Researcher: The target is a RES domain-containing protein from Flavobacteriaceae, possibly just one domain of it. The binder is a nanobody, and both chains are numbered sequentially.

Target: MFEDISSRSPLGFGIGGARWNHSGIPLIYVSNFSSIVINEILSIKGSVVAKSNWILATLEIDESSILFLRDTDMPKDWNHRPSGKSTKDIGSKWAADQKSVCLGVPSARLNLSAYPTEHNLLINPLHPDFGKVVSMEKSESFSFQLNKN

Starting nanobody: QVQLQESGGGLVQPGGSLRLSCAASGLTFIIFRMGWFRQAPGKEREFVAMIEIFNGNTDYADSVKGRFTISRDNGKNTVYLQMDSLKPEDTAVYYCAAALSGRRDSGRAGGYTSWGQGTQVTVSS

Co-folded model of the target and the binder:
């Protein structure tokens, strides 16, 4: 699933780096459930999310274009905040090697036991097959409604 | 890259048994299914057996049901094919295969992207 967050997207278009990529390596971050995407955004930005309108993009992805990172090789600090070098190295190497268009990884918002059934996807927009296996299905408006307390 | 190594092939008399092993290495990515295929001289490669790694579900070609058993070693990404009551028509090169996609295709041959080099099984008196 691809997330198209308004004009500022901290989750996926990774020139500045994120959990699974170093600065300068563009990756798009999506999830296979919208609830994971929403939790990711809320966890990163907090209550300020309610001050903006958001767009939830749904992508169609060829399942054969997805490899899933093995959970037994997961670095012990994979879910730490702030994210460390170990996961950035893994995702950056995968992107440079162009082994697949998409890489399934666990979400730091969930216990590892949910993986791979529930997961984030990294999408390498520089992969030659990106345009062939990833397409936009729909987009829709979304707003956060948070308690005033 | 996933690498698959078969072992256990050989020559056996009709009615005999063999146990094939397939060890997977290069395990950066999840393997969702492993299977065995075979190819006799002059014939197309055919499905023999498969096992889904996480749930243990198995499937077999009709020609081997009741005689062959596929199993797994959960800790080592190794699968086994126990072949009992062997017949001359079981003579073939047996290939191990792995599927790295979580989707099971409706066909038994679908989704296998990694293959071993094969091991010869010969059933002859």
């Amino acid at each position: 699933m691809f997330e198209d967050i308004s004009s500022r997207s901290p989750l996926g278009f990774g020139i500045g780096g994120a959990r699974w990529n170093h600065s300068g390596i563009p990756l798009i971050y999506v999830s296979n459930f919208s609830s994971i995407v929403i939790n990711e955004i809320l966890s990163i930005k907090g209550s300020v999310v309610a001050k903006s309108n958001w767009i939830l993009a749904t992508l169609e992805i060829d399942e054969s274009s997805i490899l899933f990172l093995r959970d037994t090789d997961m670095p012990k600090d994979w879910n730490h905040r702030p994210s460390g070098k170990s996961t950035k190295d893994i995702g950056s190497k995968w992107a440079a090697d162009q082994k697949s268009v998409c890489l399934g990884v666990p979400s730091a918002r969930l216990n590892l036991s949910a993986y791979p059934t529930e997961h984030n996807l990294l999408i390498n927009p520089l992969h030659p097959d990106f345009g062939k296996v990833v397409s936009m299905e729909k987009s829709e408006s979304f707003s956060f409604q948070l308690n005033k307390n | 890259q996933v690498q698959l190594q078969e072992s256990g092939g050989g020559l056996v008399q009709p009615g005999g048994s063999l146990r094939l092993s397939c060890a997977a290495s290069g395990l950066t990515f999840i393997i969702f299914r492993m299977g065995w295929f075979r190819q006799a001289p002059g014939k197309e490669r055919e499905f023999v057996a498969m096992i889904e790694i996480f749930n243990g579900n198995t499937d077999y070609a009709d020609s081997v049901k009741g005689r062959f058993t596929i199993s797994r070693d959960n800790g080592k990404n190794t699968v086994y094919l126990q072949m009992d009551s062997l017949k001359p028509e079981d003579t073939a090169v047996y290939y191990c295969a792995a599927a790295l996609s979580g989707r099971r295709d409706s066909g038994r041959a679908g989704g296998y992207t990694s293959w071993g080099q094969g091991t010869q099984v010969t059933v002859s008196s």

What is the site like?

Modeller: It centres on a largely hydrophobic strand, from Ile66 to Arg70, preceded by acidic Asp62 and Glu63. The nanobody's CDR1 lies along the strand, while CDR3 reaches toward Glu63. All structures and outcomes here come from computation, not from an assay. Each mutant is compared with the template, the best design so far.

Researcher: Is predicted binding diminished by p.Gly102Leu, in CDR3?

Modeller: Yes, diminished. Gly102 only grazes the target's Glu63, and the mutant has no reliable pose. A bulky, greasy side chain may be unwelcome beside that carboxylate.

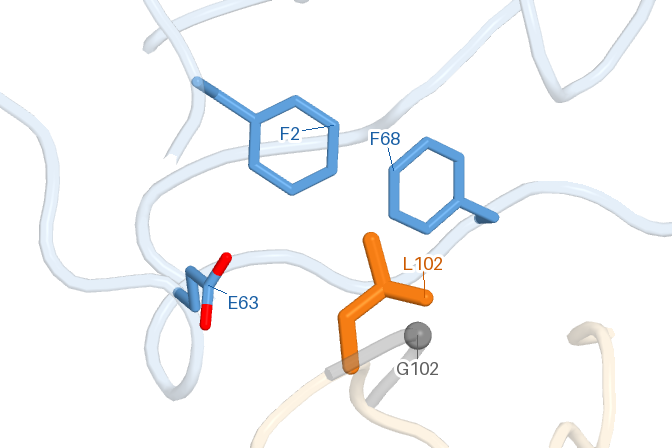
The p.Gly102Leu change near target Phe2, Glu63 and Phe68, with the old side chain gray, the new one orange and target residues blue. Each close-up shows one of several predicted models, with close polar atoms joined by dashes; only those that persist from model to model count as bonds in the text.

Researcher: Is p.Phe29Leu, in CDR1, harmful or helpful to the modelled complex?

Modeller: Very harmful. Phe29 rests against the target's Leu67, Phe68 and Leu103, and with leucine no dependable pose emerges. Leucine is hydrophobic too, so the ring's size and flatness probably matter.

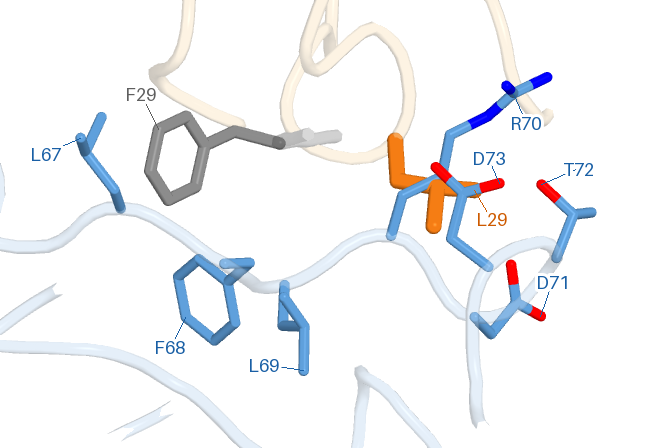
The p.Phe29Leu change overlaid on the template's pose, with target Leu67, Phe68 and Arg70.

Researcher: Should p.Thr28Ile with p.Phe32Trp, both in CDR1, be considered a predicted downgrade?

Modeller: Yes, a large one. In the template, Thr28 hydrogen-bonds backbone to backbone with target Arg70, and Phe32 contacts target Phe68 and Pro116. The mutant's placement is uncertain, and neither change can be blamed individually.

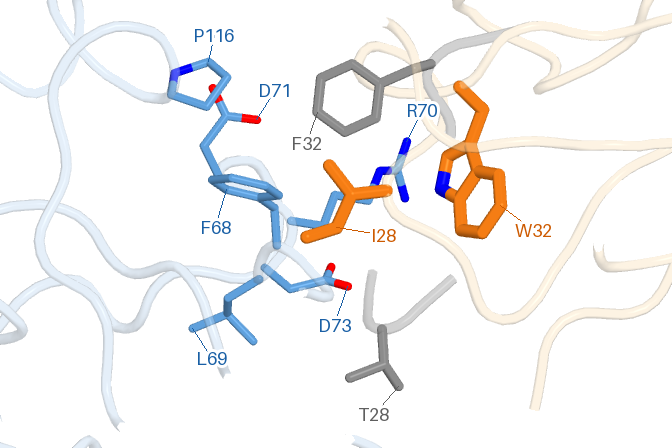
The p.Thr28Ile and p.Phe32Trp changes overlaid on the template's pose, with target Phe68, Arg70 and Pro116.

Researcher: Is predicted binding diminished in the p.Phe29Tyr mutant?

Modeller: No; it is enhanced, and this becomes the template. Tyrosine keeps the ring's contacts with target Leu67, Phe68 and Leu103. Its hydroxyl has no evident partner, so the contacts leave the gain unexplained.

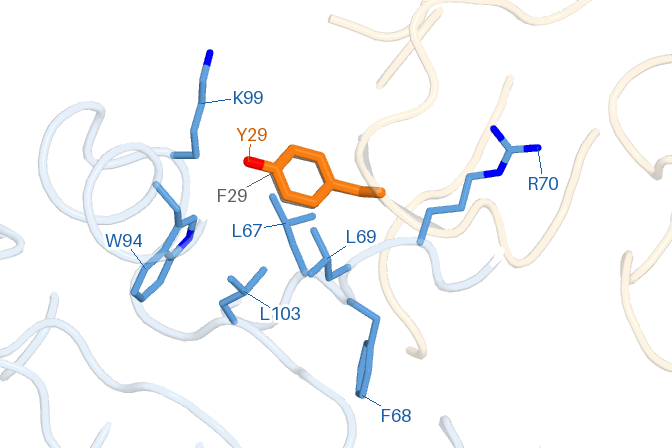
The p.Phe29Tyr change with target Leu67, Phe68, Trp94 and Leu103.

Researcher: Is p.Phe32Trp with p.Thr113Ser, in CDR3, harmful or helpful in the prediction?

Modeller: Helpful, and both carry forward. In this template Phe32 touches only target Phe68, whereas the larger Trp32 also reaches Pro116. The binder's Ser101 now meets target Ser64, and position 113 makes no consistent contact either way. Tryptophan is the plausible contributor, though it is not isolated. It is tolerated here, which casts suspicion on the earlier p.Thr28Ile, but that template also lacked Tyr29.

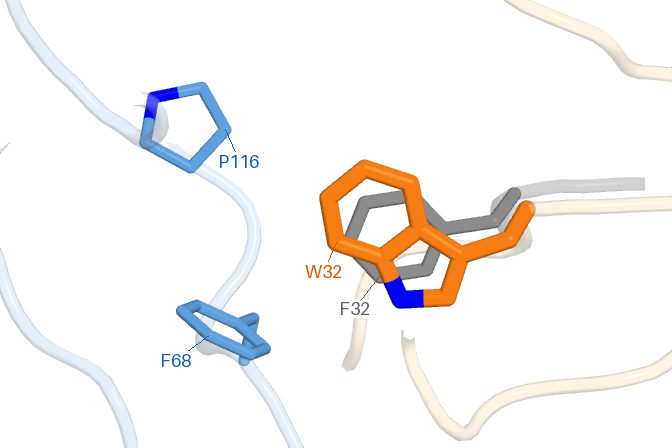
The p.Phe32Trp change with target Phe68 and Pro116.

Researcher: Would p.Tyr29Leu be a downgrade from this template?

Modeller: Yes, a steep predicted downgrade. Tyr29 now nestles against target Trp94 as well as Leu67, Phe68 and Leu103. Leucine again yields no trustworthy pose, presumably because it cannot cover that surface.

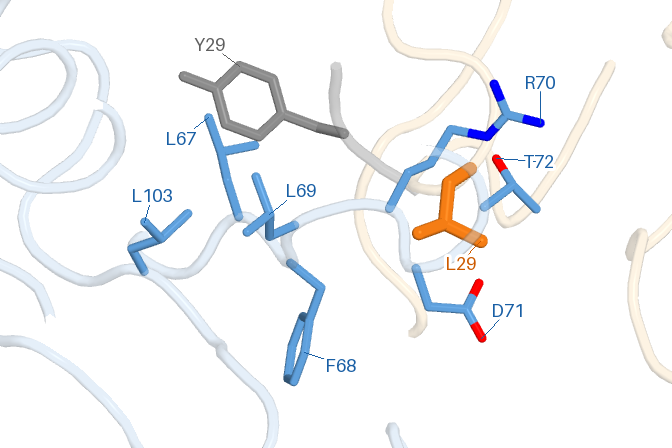
The p.Tyr29Leu change overlaid on the template's pose, with target Leu67, Phe68 and Leu103.

Researcher: Is expected binding diminished by p.Tyr29Arg with p.Ile30Ser?

Modeller: Yes, greatly, with no clear pose. Besides Tyr29's ring, the mutant gives up Ile30, which sits against target Phe68, Arg70 and Pro116 and shares a backbone hydrogen bond with Phe68. Charged and polar replacements probably suit this greasy patch poorly, but their effects cannot be separated.

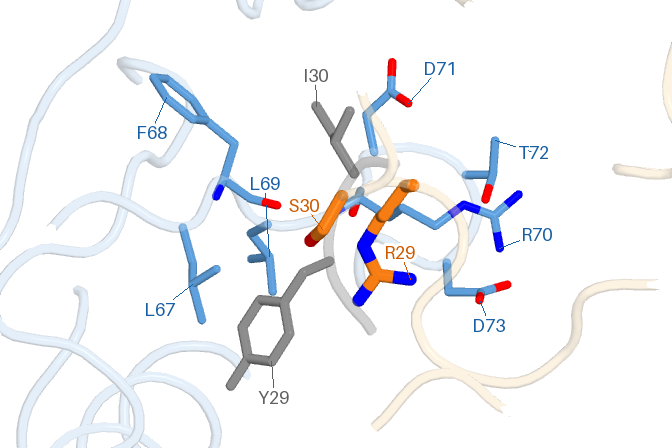
The p.Tyr29Arg and p.Ile30Ser changes overlaid on the template's pose, with target Leu67, Phe68 and Arg70.

Researcher: Is the reversion p.Tyr29Phe harmful or helpful to the modelled complex?

Modeller: Strongly harmful. Removing just the hydroxyl from the ring beside target Trp94 and Leu103 leaves the pose unresolved. The starting design does dock with Phe29, so the penalty seems to depend on the surrounding sequence; the contacts do not explain its size.

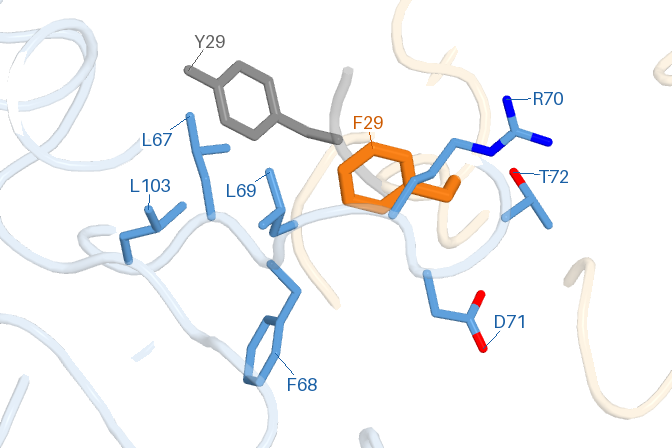
The p.Tyr29Phe change overlaid on the template's pose, with target Leu67, Phe68 and Leu103.

Researcher: Does p.Trp32Ile count as a predicted downgrade?

Modeller: Yes, a downgrade. Tryptophan spans target Phe68 and Pro116, while isoleucine merely brushes Phe68. The binder's Ile30 picks up target Leu69 and Tyr115, and its Phe54 reaches Pro116, but these apparently cannot replace the broad ring.

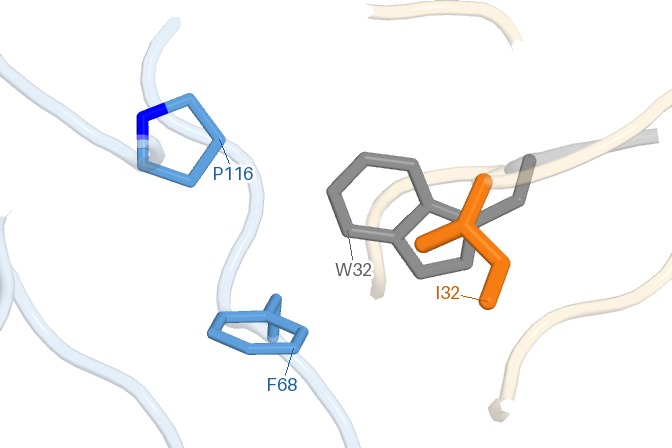
The p.Trp32Ile change with target Phe68 and Pro116.

Researcher: Is predicted binding diminished by p.Tyr29Phe with p.Arg104Gly, in CDR3?

Modeller: Yes, sharply, and no convincing pose remains. Arg104 has only a glancing contact with target Glu63. Since p.Tyr29Phe alone causes a large drop, this says little about the arginine.

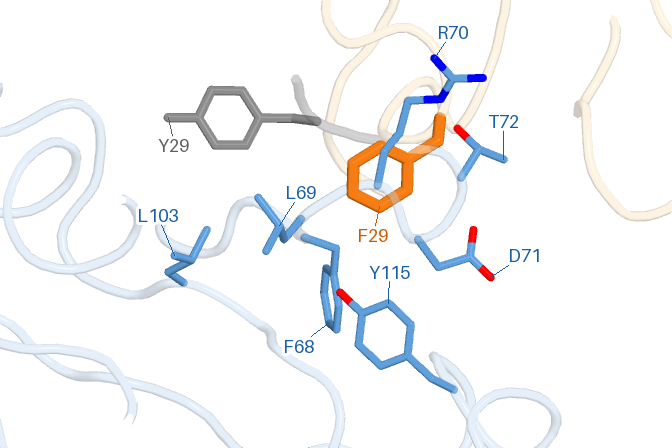
The p.Tyr29Phe change overlaid on the template's pose, with target Phe68, Leu103 and Tyr115.

Researcher: Is p.Ser101Asp, in CDR3, expected to harm or help?

Modeller: To harm. Both side chains lie against target Ser64, but aspartate brings negative charge near Asp62 and Glu63, so repulsion is a reasonable inference.

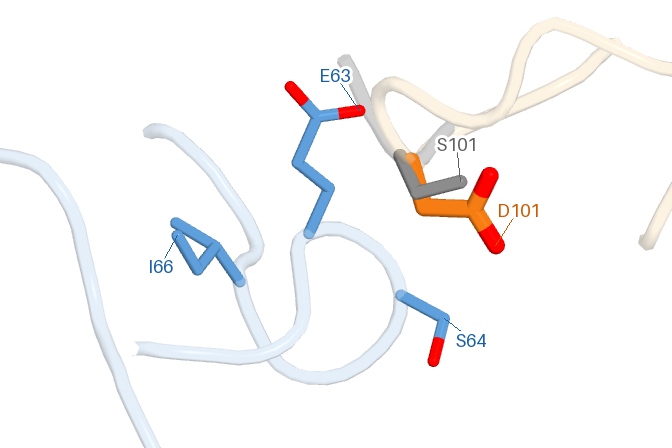
The p.Ser101Asp change with target Glu63, Ser64 and Ile66.

Researcher: Should p.Leu27Glu with p.Thr28Ala, in CDR1, be considered a downgrade?

Modeller: Yes, a predicted downgrade. Leu27's packing against target Arg70 gives way to a backbone hydrogen bond, with no salt bridge despite the opposite charges. Ala28 keeps threonine's backbone pairing with Arg70. The lost packing may be the cost, though neither change is tested alone.

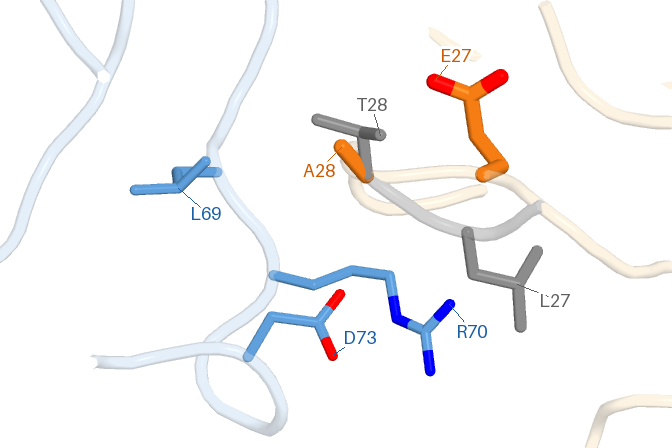
The p.Leu27Glu and p.Thr28Ala changes with target Leu69, Arg70 and Asp73.

Researcher: Is modelled binding diminished in the p.Tyr29Ser mutant?

Modeller: Yes, severely, and its position on the target is uncertain. Serine offers a hydroxyl but no ring to cover target Leu67, Phe68, Trp94 and Leu103, suggesting that a hydroxyl alone is insufficient.

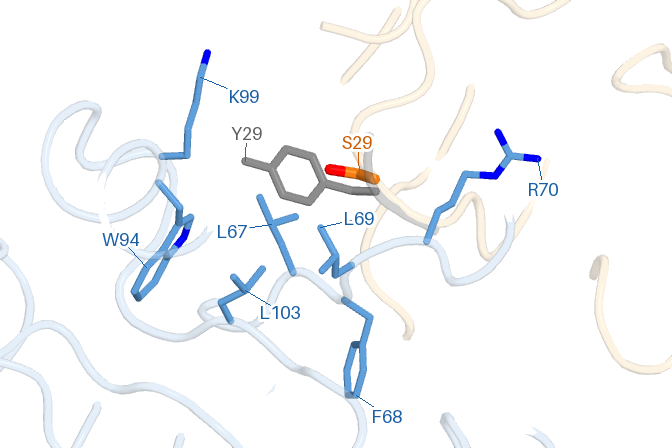
The p.Tyr29Ser change overlaid on the template's pose, with target Leu67, Phe68, Trp94 and Leu103.

Researcher: Is p.Gly102Thr harmful or helpful to the predicted complex?

Modeller: Helpful, making it the new template. Glycine only skims target Glu63 and Ile66, whereas threonine hydrogen-bonds to Glu63. The binder's Arg103 gains a salt bridge with target Asp62, although Ser101 loses its packing on Ser64. A small hydrogen-bond donor seems to suit this acidic spot, unlike the leucine tried on the starting design.

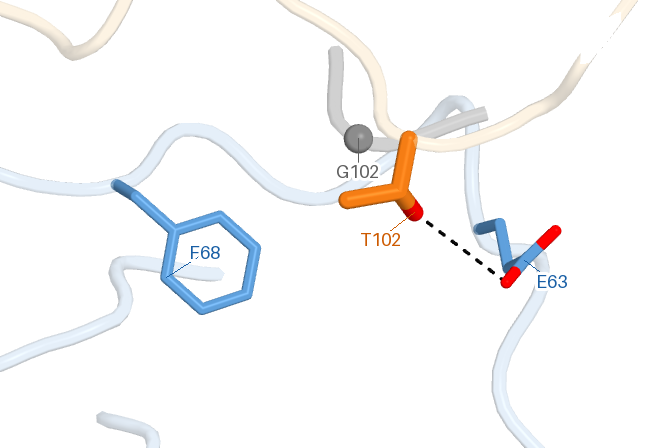
The p.Gly102Thr change with target Glu63 and Phe68.

Researcher: With Thr102 in place, is p.Tyr29Ser a downgrade?

Modeller: Yes, a major predicted downgrade. Tyr29 here contacts target Leu67, Phe68 and Leu103, and serine again gives no credible pose. The new CDR3 bonds apparently cannot compensate.

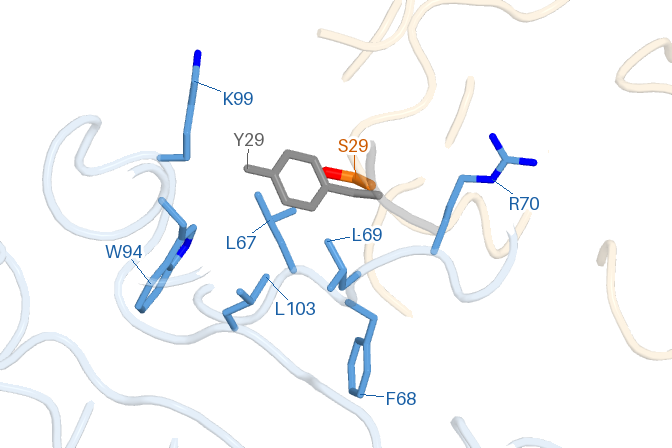
The p.Tyr29Ser change overlaid on the Thr102 template's pose, with target Leu67, Phe68 and Leu103.

Researcher: Which design is best overall?

Modeller: The one carrying p.Phe29Tyr, p.Phe32Trp, p.Gly102Thr and p.Thr113Ser. It is predicted to bind far better than the start, with moderate confidence in the interface.

Final nanobody: QVQLQESGGGLVQPGGSLRLSCAASGLTYIIWRMGWFRQAPGKEREFVAMIEIFNGNTDYADSVKGRFTISRDNGKNTVYLQMDSLKPEDTAVYYCAAALSTRRDSGRAGGYSSWGQGTQVTVSS

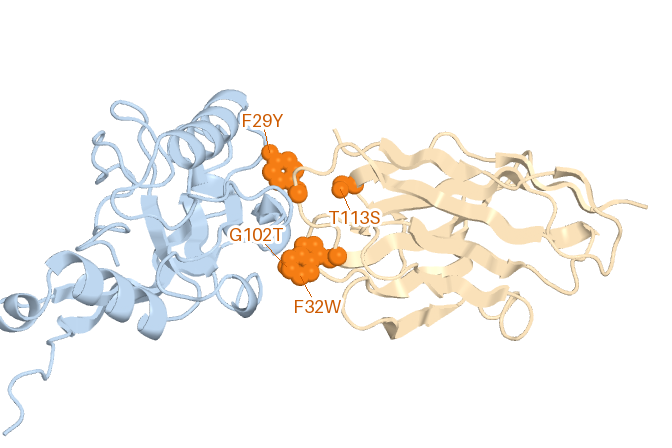
The whole final complex, with the target pale blue, the binder pale orange and side chains that differ from the start as orange spheres.

Researcher: What does this target want from a binder?

Modeller: The predictions favor a CDR1 that pairs with the target's strand, through the backbones of binder residues 28 and 30, and covers it with hydrophobic side chains. Position 29 prefers tyrosine, against target Leu67, Phe68 and Leu103. Position 32 suits a broad aromatic such as tryptophan, over target Phe68 and Pro116. Leu27 and Ile30 supply further packing, though neither is changed alone.

In CDR3, the predictions favor keeping Leu100 against target Leu67 and presenting donors and positive charge to the acidic patch: Ser101 to Glu63's backbone, Thr102 to Glu63 and Arg103 to Asp62. They argue against aspartate at 101, leucine at 102, isoleucine at 32 and, above all, losing the tyrosine at 29.